# Mutating a nanobody against a glutaredoxin family protein

The starting design is a nanobody modelled on a glutaredoxin family protein from Micrococcaceae.

Target: MTASVLEAPANTSAGSDFTLEIYSKPACVQCGAAHRKARKNGIVFVDARLHEDNELNQEAVRELGISLGVASAPLCIIRAADGTITDSWGGFNPGKMDEWADRLPMTPEAAAKKAAEIAAASTELLAA

Starting nanobody: EVQLVESGGGLVQAGGSLRLSCVASGIILNPFSVAWYRQPPGNERDWVATIFVDTTYYADSVKGRFTVSRDNAKNTLYLQMNSLEPEDTATYYCWDSLRNIWGQGTLVTVSS

In silico complex, binder last:
């Protein structure tokens, strides 16, 4: 399916401007699993390691988790570009990560790999 | 005592520049998501810019003219505003999205 883009200016960033924040703690197996899943899929995320923050930020994250009904580490938060929370979950949740993957920024390496795969597929069609 | 204090607002002619500061006290600013909003006279608050660690986002109306930055050592968020237009006239607020805390605001007036 070919999408018609009437105007795609360089300053149009709002449509894909979600971010993933992963608030993790030391010795946390589910935190490691979440990081590994995000990295494997080329998802850009904020790696917020609570043991490296001061006590006021650790308390704020705990209170935020309570208000969102999240009981387990890591606390994962999707924010819109304006900073508002769009979704949240706790623990390792690959279903949630997959749900958001297409709407999150890709690492430069993952984006370049995907572009190269598309170009190669197009070249193969032409050469046939 | 927990508060965010904006400063740097004032009267400026169109085309001019201002730099706003937001200093936090009694808390550490959210190291991962802090934002600038503005409220034009008689209107709702509009999002202006957000900084997520090293990634910045801007509303379309300010992109290319405004730059948000942060100095964690000074617990301060900045908004550099260039090429100001009368439509930028507003009270500017900083927001700590982790704690849902707003500053009291600083007024920017851009004359034509």
């Amino acid at each position: 399916m070919t999408a018609s883009v009437l105007e795609a200016p360089a300053n149009t960033s709002a449509g894909s401007d979600f971010t993933l924040e992963i608030y993790s703690k030391p010795a946390c197996v589910q935190c490691g699993a979440a990081h590994r899943k995000a990295r494997k899929n080329g998802i850009v995320f904020v790696d917020a390691r609570l043991h490296e923050d001061n006590e006021l930020n650790q308390e704020a994250v705990r209170e935020l988790g309570i208000s969102l009904g999240v009981a387990s580490a890591p606390l994962c938060i999707i924010r819109a570009a304006d900073g508002t929370i769009t979704d949240s979950w706790g623990g390792f949740n690959p279903g949630k990560m997959d749900e958001w993957a297409d709407r999150l920024p890709m690492t430069p390496e993952a984006a370049a790999k995907k572009a190269a795969e598309i170009a190669a597929a197009s070249t193969e069609l032409l050469a046939a | 005592e927990v508060q965010l204090v904006e400063s740097g607002g004032g009267l400026v002619q169109a085309g001019g520049s201002l730099r706003l500061s937001c200093v936090a006290s009694g808390i550490i600013l959210n190291p991962f998501s802090v934002a600038w909003y503005r409220q034009p006279p008689g209107n709702e608050r509009d999002w202006v810019a957000t900084i997520f660690v090293d990634t910045t986002y801007y509303a379309d109306s300010v992109k290319g003219r405004f730059t948000v930055s942060r100095d964690n050592a000074k617990n301060t968020l900045y908004l550099q505003m260039n090429s100001l237009e009368p439509e930028d006239t507003a009270t500017y607020y900083c927001w700590d999205s982790l704690r849902n805390i707003w500053g009291q605001g600083t007024l920017v007036t851009v004359s034509s």

Numbering is sequential along each chain, not by an antibody scheme. All structures and outcomes here are computed, and none has been checked by experiment.

The nanobody's CDR3 lies against a target helix spanning Leu56 to Leu64. CDR1 and CDR2 cover target strand residues Thr19, Tyr23, Val46 and Arg79, while the framework and CDR2 hold the target loop at Ala81 and Asp82.

Each variant is compared with the baseline, the best design so far. Mutations are always in the nanobody, and the residues they contact are the target's.

## 1. Ile27Leu + Leu98Arg

Ile27 in CDR1 grazes target Leu56, and Leu98 in CDR3 packs against Ala60, Val61 and Leu64. What is the predicted binding outcome?

A large reduction, with no reliable pose. A charge probably suits that hydrophobic helix face poorly, though neither mutation is isolated.

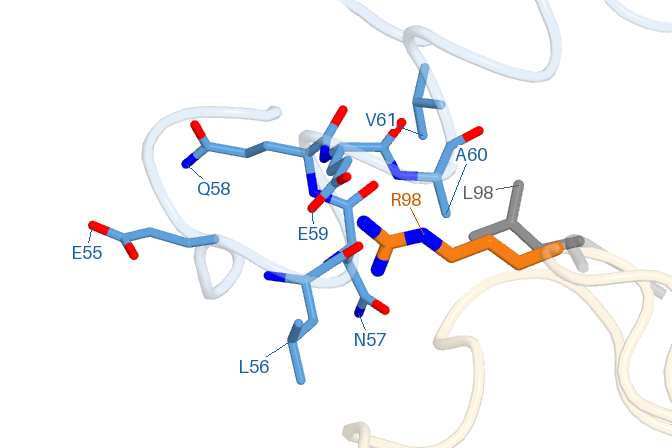
Leu98Arg overlaid on the earlier pose near target Asn57, Ala60 and Val61, with the old side chain gray, the new one orange and target residues blue. Only one of the repeated predictions is pictured each time, with dashes for its possible hydrogen bonds; the description keeps to bonds found in a majority of the models.

## 2. Ser33Glu + Tyr57Lys

Ser33 in CDR1 touches target Arg79, and Tyr57 in CDR2 rests on Thr19 and Ala81. Does this variant lose or gain predicted affinity?

It loses heavily, and its placement is uncertain. Glutamate might pair with Arg79, but nearby target Glu21 could repel it.

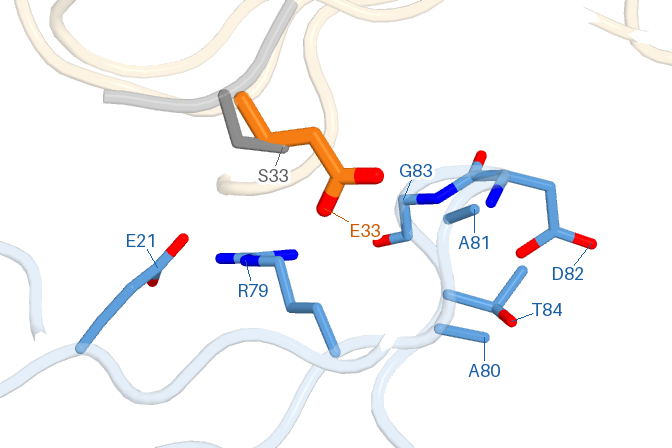
Ser33Glu overlaid on the earlier pose near target Glu21 and Arg79.

## 3. Ser33Glu + Phe52Tyr

Ser33 and CDR2's Phe52 both touch target Arg79, and Phe52 also meets Thr19. Do these mutations cost any predicted binding?

Yes, a great deal, and no dependable pose emerges. Ser33Glu recurs, making it a suspect, but the added hydroxyl may also hurt.

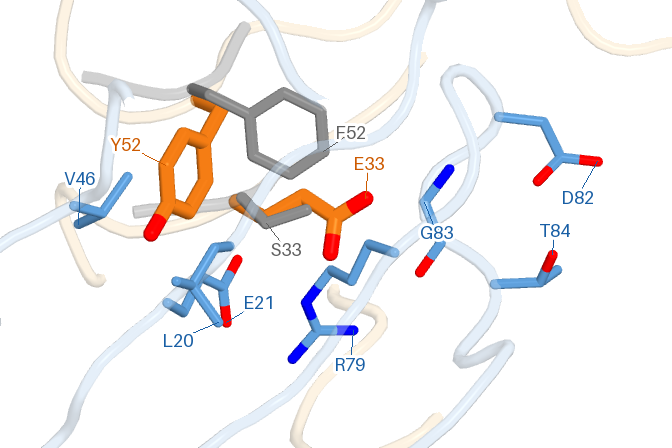
Ser33Glu + Phe52Tyr overlaid on the earlier pose near target Glu21, Val46 and Arg79.

## 4. Gly26Leu + Tyr57Arg

Gly26 in CDR1 brushes target Leu56, while Tyr57 lies on Thr19 and Ala81. Would these mutations make modelled binding worse or better?

Better, and this becomes the baseline. Leu26 packs against Leu56, while Arg57 keeps Ala81 and reaches Asp17, hydrogen-bonding to its backbone. Ile28 loses its packing on target Asn54. Added hydrophobic contact and a positive charge beside an acid could both help.

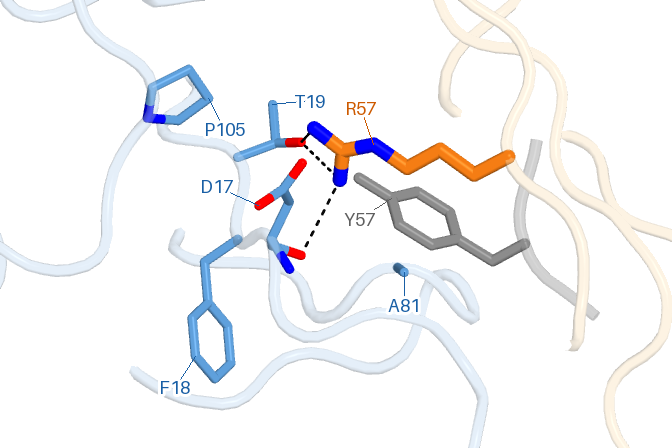
Tyr57Arg beside target Asp17, Thr19 and Ala81.

## 5. Leu98Gly

Leu98 now sits on target Ala60 and Val61. Is the glycine variant predicted to bind more tightly?

No, far more weakly, with no settled pose. Removing the side chain probably strips away a hydrophobic anchor and loosens CDR3.

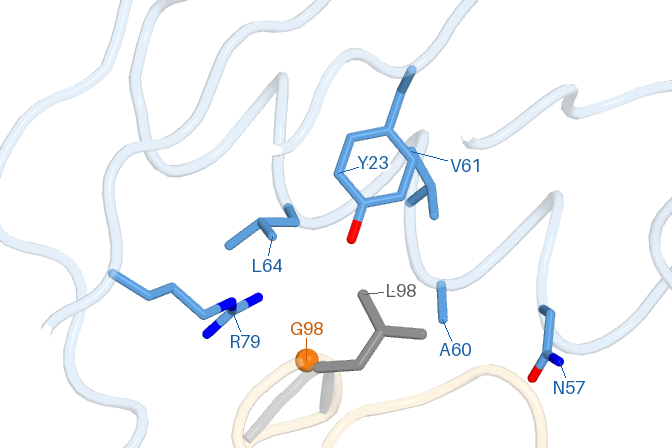
Leu98Gly overlaid on the earlier pose near target Tyr23, Ala60 and Val61.

## 6. Ser97Asn + Leu98Phe

In CDR3, Ser97 hydrogen-bonds to target Arg79 and Leu98 contacts Ala60 and Val61. What happens to computed binding?

It falls sharply, and the pose is unreliable. Enlarging both neighbours may crowd the interface.

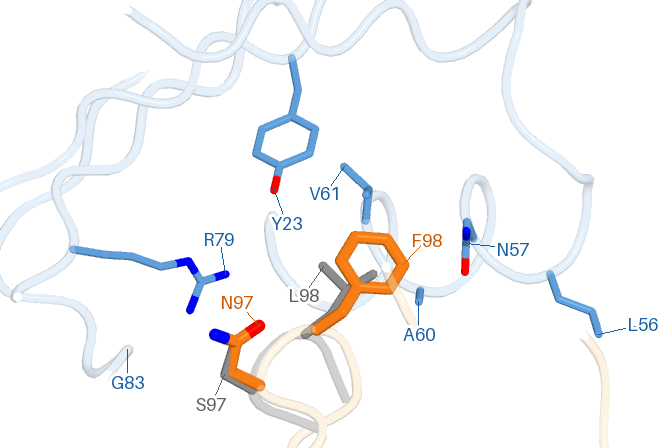
Ser97Asn + Leu98Phe overlaid on the earlier pose near target Tyr23, Val61 and Arg79.

## 7. Ile27Ala + Phe32Met

In CDR1, Ile27 skims target Asn54 and Phe32 packs against Tyr23. Is predicted affinity lost or gained?

Lost. The nanobody shifts, Ala27 makes a backbone hydrogen bond to Asn54, and Met32 finds no stable partner. New contacts elsewhere apparently fail to offset losing the aromatic pairing and Arg57's packing on target Ala81.

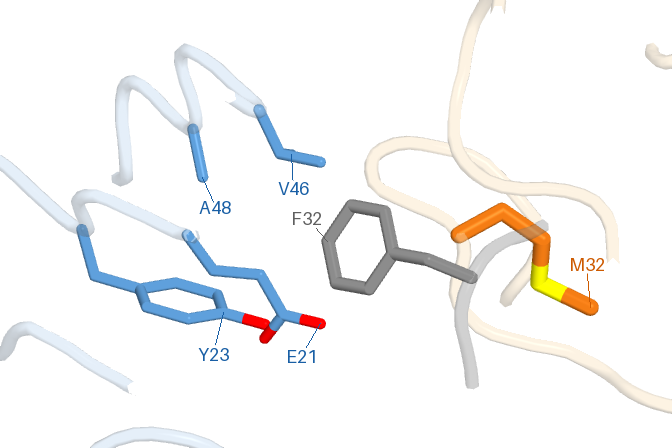
Phe32Met near target Tyr23 and Val46.

## 8. Asn30Asp + Arg99His

Asn30 in CDR1 grazes target Asp53 and Asn57. Arg99 in CDR3 hydrogen-bonds to that Asn57 and touches Ala60. Is there a predicted cost?

Yes, binding weakens. Both replacements keep those contacts, which leaves the result largely unexplained, although Leu26 slips off target Leu56. Placing an acid near Asp53 may be unfavourable.

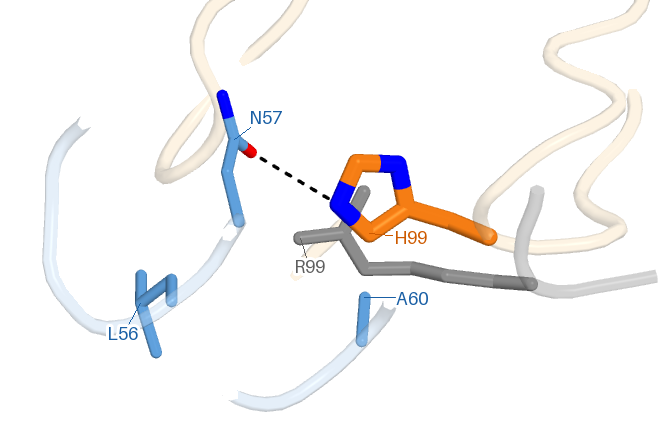
Arg99His beside target Leu56, Asn57 and Ala60.

## 9. Thr50Asn + Leu98Asn

Thr50 in CDR2 hydrogen-bonds to the backbone of target Ala81, and Leu98 covers Ala60 and Val61. Would asparagines make modelled binding worse or better?

Much worse, leaving no trustworthy pose. A polar amide probably replaces leucine's hydrophobic packing poorly, though Thr50Asn may share the blame.

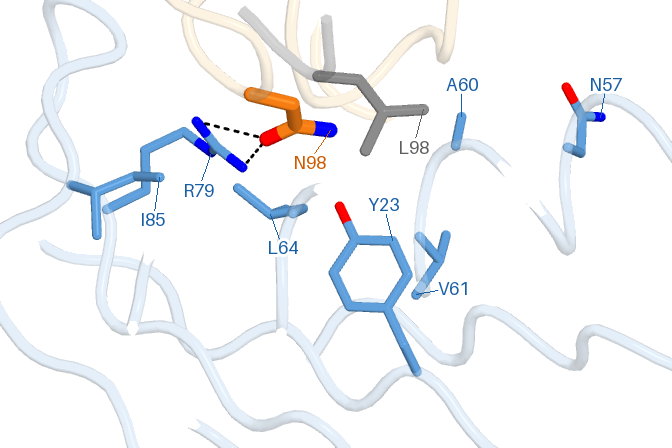
Leu98Asn near target Ala60, Val61 and Leu64.

## 10. Ile28Thr + Val53Gly

Ile28 in CDR1 brushes target Asn57, and Val53 in CDR2 packs against Val46. Is tighter binding predicted?

Yes, and both mutations join the baseline. Thr28 makes a backbone hydrogen bond to Asn57, while Gly53 hardly meets Val46. Leu26 gains a backbone hydrogen bond to target Asn54, and Ile27 packs against Leu56 and Asn57. Smaller side chains at either site may let CDR1 settle closer.

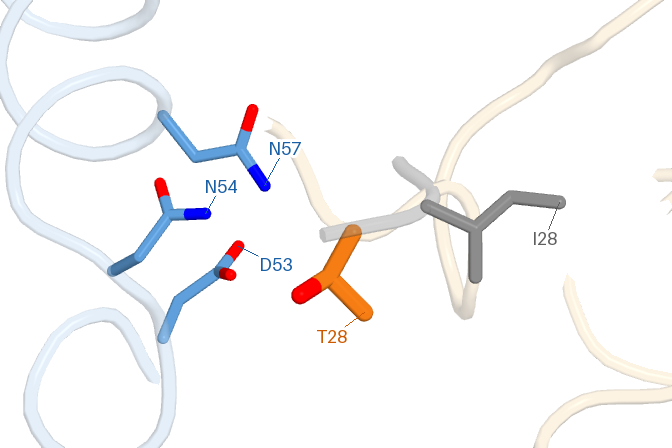
Ile28Thr near target Asp53, Asn54 and Asn57, with the old nanobody overlaid on the new pose.

## 11. Asn100Gly

Asn100 in CDR3 has no persistent target contact in this baseline. What is the predicted outcome of replacing it?

A large reduction. Gly100 has no steady partner either, but Leu26 loses its bond to target Asn54 and Pro31 leaves Val46. The effect is presumably indirect, perhaps through a more flexible CDR3.

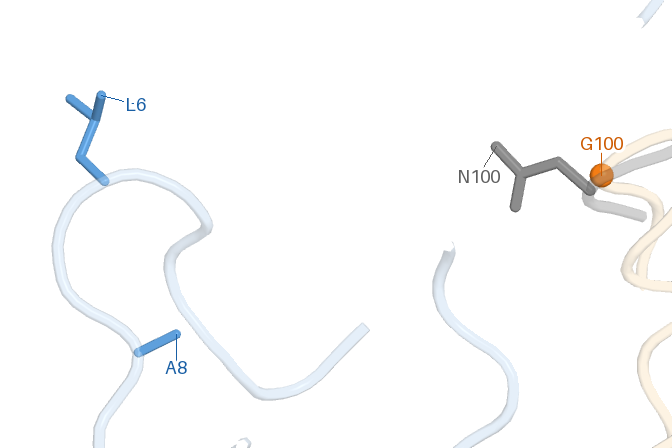
Asn100Gly near target Leu6 and Ala8.

## 12. Ser33Thr

Ser33 rests against target Arg79. Does threonine lose or gain predicted affinity?

It gains, and is carried forward. Thr33 keeps Arg79 and hydrogen-bonds to Glu21, while Leu98 picks up target Tyr23. The added methyl may orient the hydroxyl toward the acid.

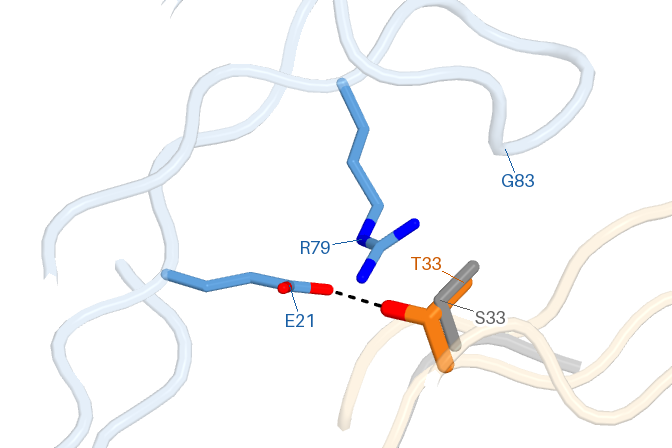
Ser33Thr beside target Glu21 and Arg79.

## 13. Thr50Ile + Arg99Lys

Thr50 hydrogen-bonds to target Ala81's backbone. Arg99 bonds to Leu56's backbone and to Asn57, and touches Ala60. Do these mutations cost predicted binding?

Yes, heavily. Ile50 packs against Asp82, and Lys99 keeps Ala60 and forms a salt bridge with Glu63, but the original hydrogen bonds vanish. The hydroxyl, the guanidinium or both seem to matter more than the new charge pair.

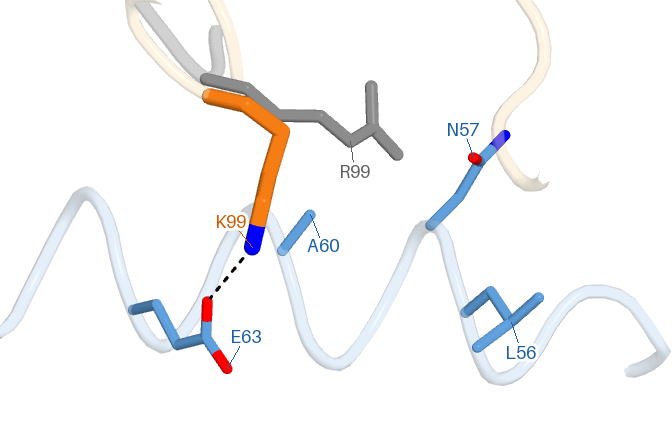
Arg99Lys near target Asn57, Ala60 and Glu63.

## 14. Thr28Arg + Gly53Pro

Thr28's backbone bonds to target Asn57, and Gly53 skims Val46. Would modelled binding be worse or better?

Worse. Pro53 packs against Val46, but Arg28 loses the hydrogen bond and Pro31 leaves target Val46 and Ala48. Added bulk at either position may displace CDR1.

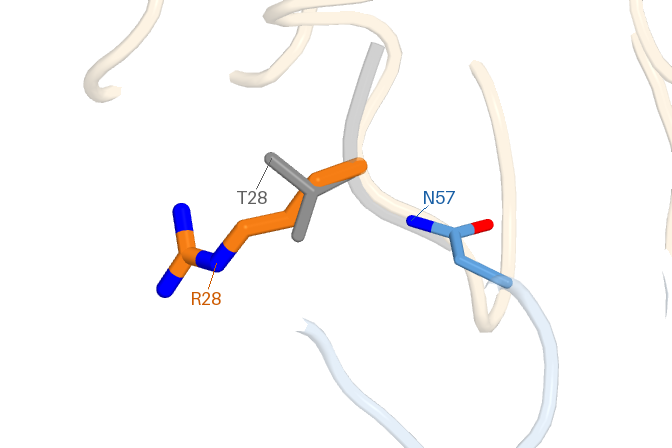
Thr28Arg near target Asn57, with the old nanobody overlaid on the new pose.

## 15. Phe32Tyr + Arg57Tyr

Phe32 contacts target Tyr23 and Asn57. The nanobody's Arg57 touches Ala81 and forms a salt bridge with Asp17. Is this variant predicted to bind more tightly?

No, binding is essentially unchanged, and the baseline stays. Tyr32 adds a hydrogen bond to target Asp53, while Tyr57 packs more broadly and bonds to the backbone of Ser16 and Phe18. Losing the salt bridge and Ser97's bond to target Arg79 may cancel those gains.

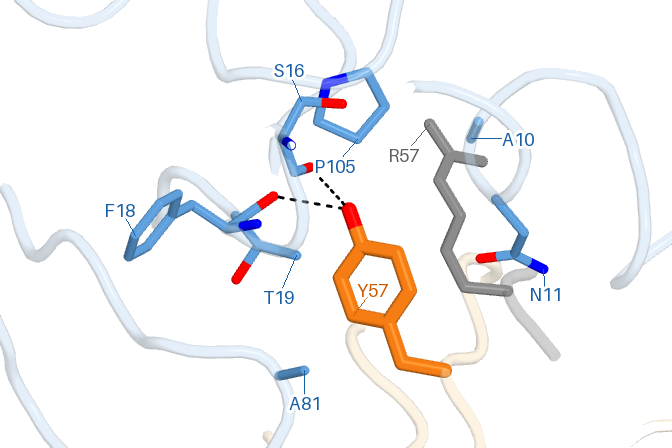
Arg57Tyr among target Asn11, Ser16, Phe18 and Thr19.

## 16. Leu98Phe

Leu98 nestles against target Tyr23, Ala60 and Val61. What does phenylalanine do to computed binding?

It reduces it. Phe98 keeps those partners and adds Leu64, but Pro31 loses target Val46. Given the earlier substitutions here, this site seems to select for leucine's shape as well as hydrophobicity.

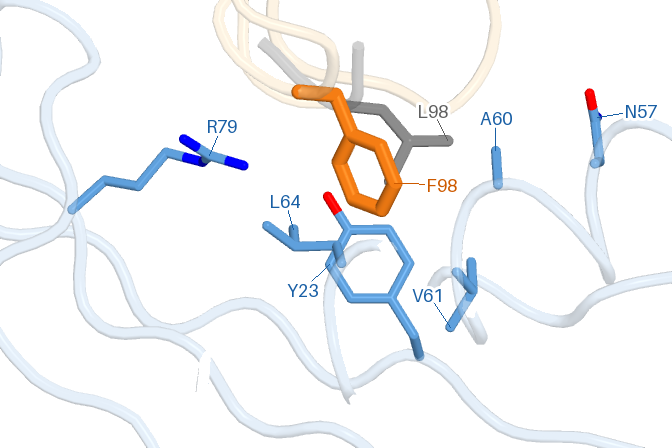
Leu98Phe among target Tyr23, Ala60, Val61 and Leu64.

## 17. Phe52His + Gly53Ile

Phe52 packs against target Thr19, Arg79, Ala81 and Gly83, while Gly53 grazes Val46. Is predicted affinity lost or gained?

Lost. Both new residues touch Val46 and His52 hydrogen-bonds to Thr19, but it abandons Arg79, Ala81 and Gly83. That lost packing is a plausible cause, as is isoleucine's bulk.

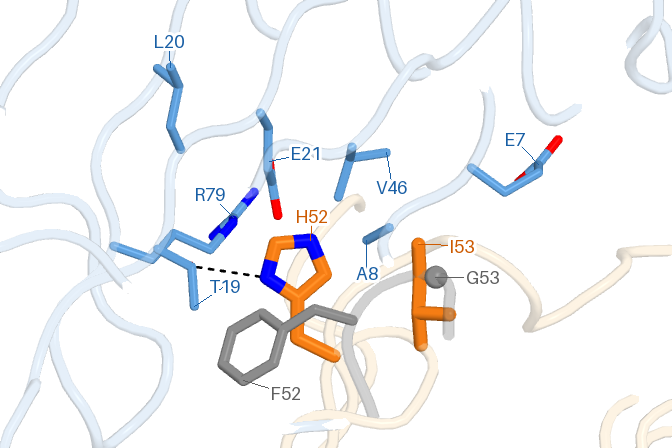
Phe52His + Gly53Ile near target Thr19, Val46 and Arg79.

## 18. Phe52Tyr

Phe52 spans target Thr19, Arg79, Ala81 and Gly83. Does adding a hydroxyl carry a predicted cost?

Yes, binding drops. Tyr52 packs only against Thr19 and Val46, and Ser97 loses its bond to target Arg79. As with histidine, a more polar ring seems unable to hold phenylalanine's position.

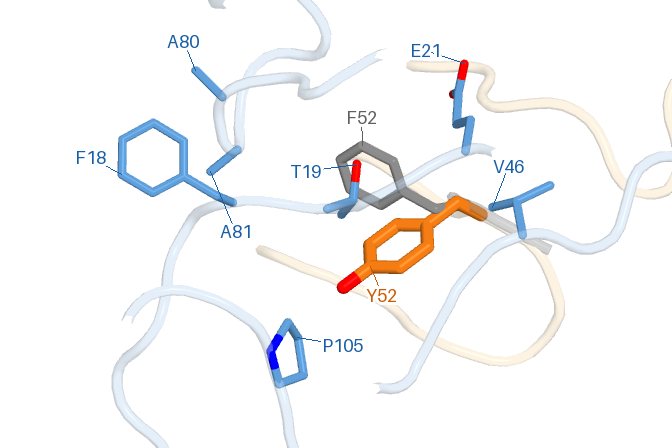
Phe52Tyr near target Thr19, Val46 and Ala81.

## What this target wants

The best design is variant 12, carrying Gly26Leu + Ile28Thr + Ser33Thr + Val53Gly + Tyr57Arg. Its modelled interface is confident, and its predicted binding is far better than the starting design's.

Final nanobody: EVQLVESGGGLVQAGGSLRLSCVASLITLNPFTVAWYRQPPGNERDWVATIFGDTTRYADSVKGRFTVSRDNAKNTLYLQMNSLEPEDTATYYCWDSLRNIWGQGTLVTVSS

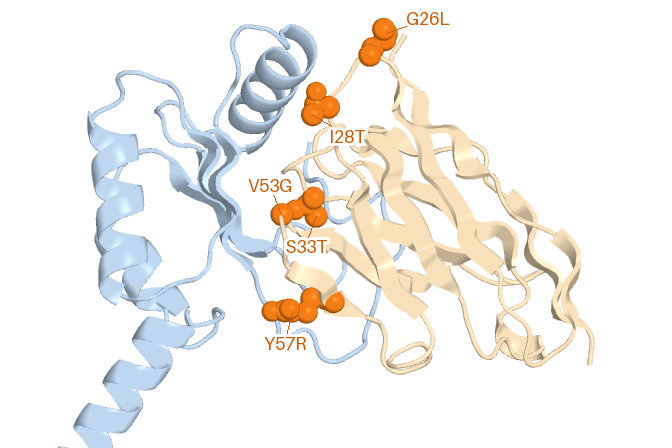
The final complex, with the target pale blue, the nanobody pale orange and mutated side chains as orange spheres.

Single mutations give the clearest guidance. The predictions favour Leu98 against target Tyr23, Ala60 and Val61, Phe52 against Thr19 and Arg79, and Thr33 bonding to Glu21. They also favour Asn100 over glycine, despite its modest contact, limited to target Glu7 in the final model.

Paired mutations suggest keeping Thr50, Ser97 and Arg99 for hydrogen bonds to target Ala81, Arg79 and Asn57 respectively. They also point to a hydrophobic residue at nanobody position 26, an aromatic at 32, small residues at 28 and 53, and arginine or possibly tyrosine at 57.

The predictions argue against polar rings at 52, glycine at 98 or 100 and phenylalanine at 98, and less certainly against glutamate at 33 and polar or charged residues at 98. They favour preserving these contacts over trading them for new ones.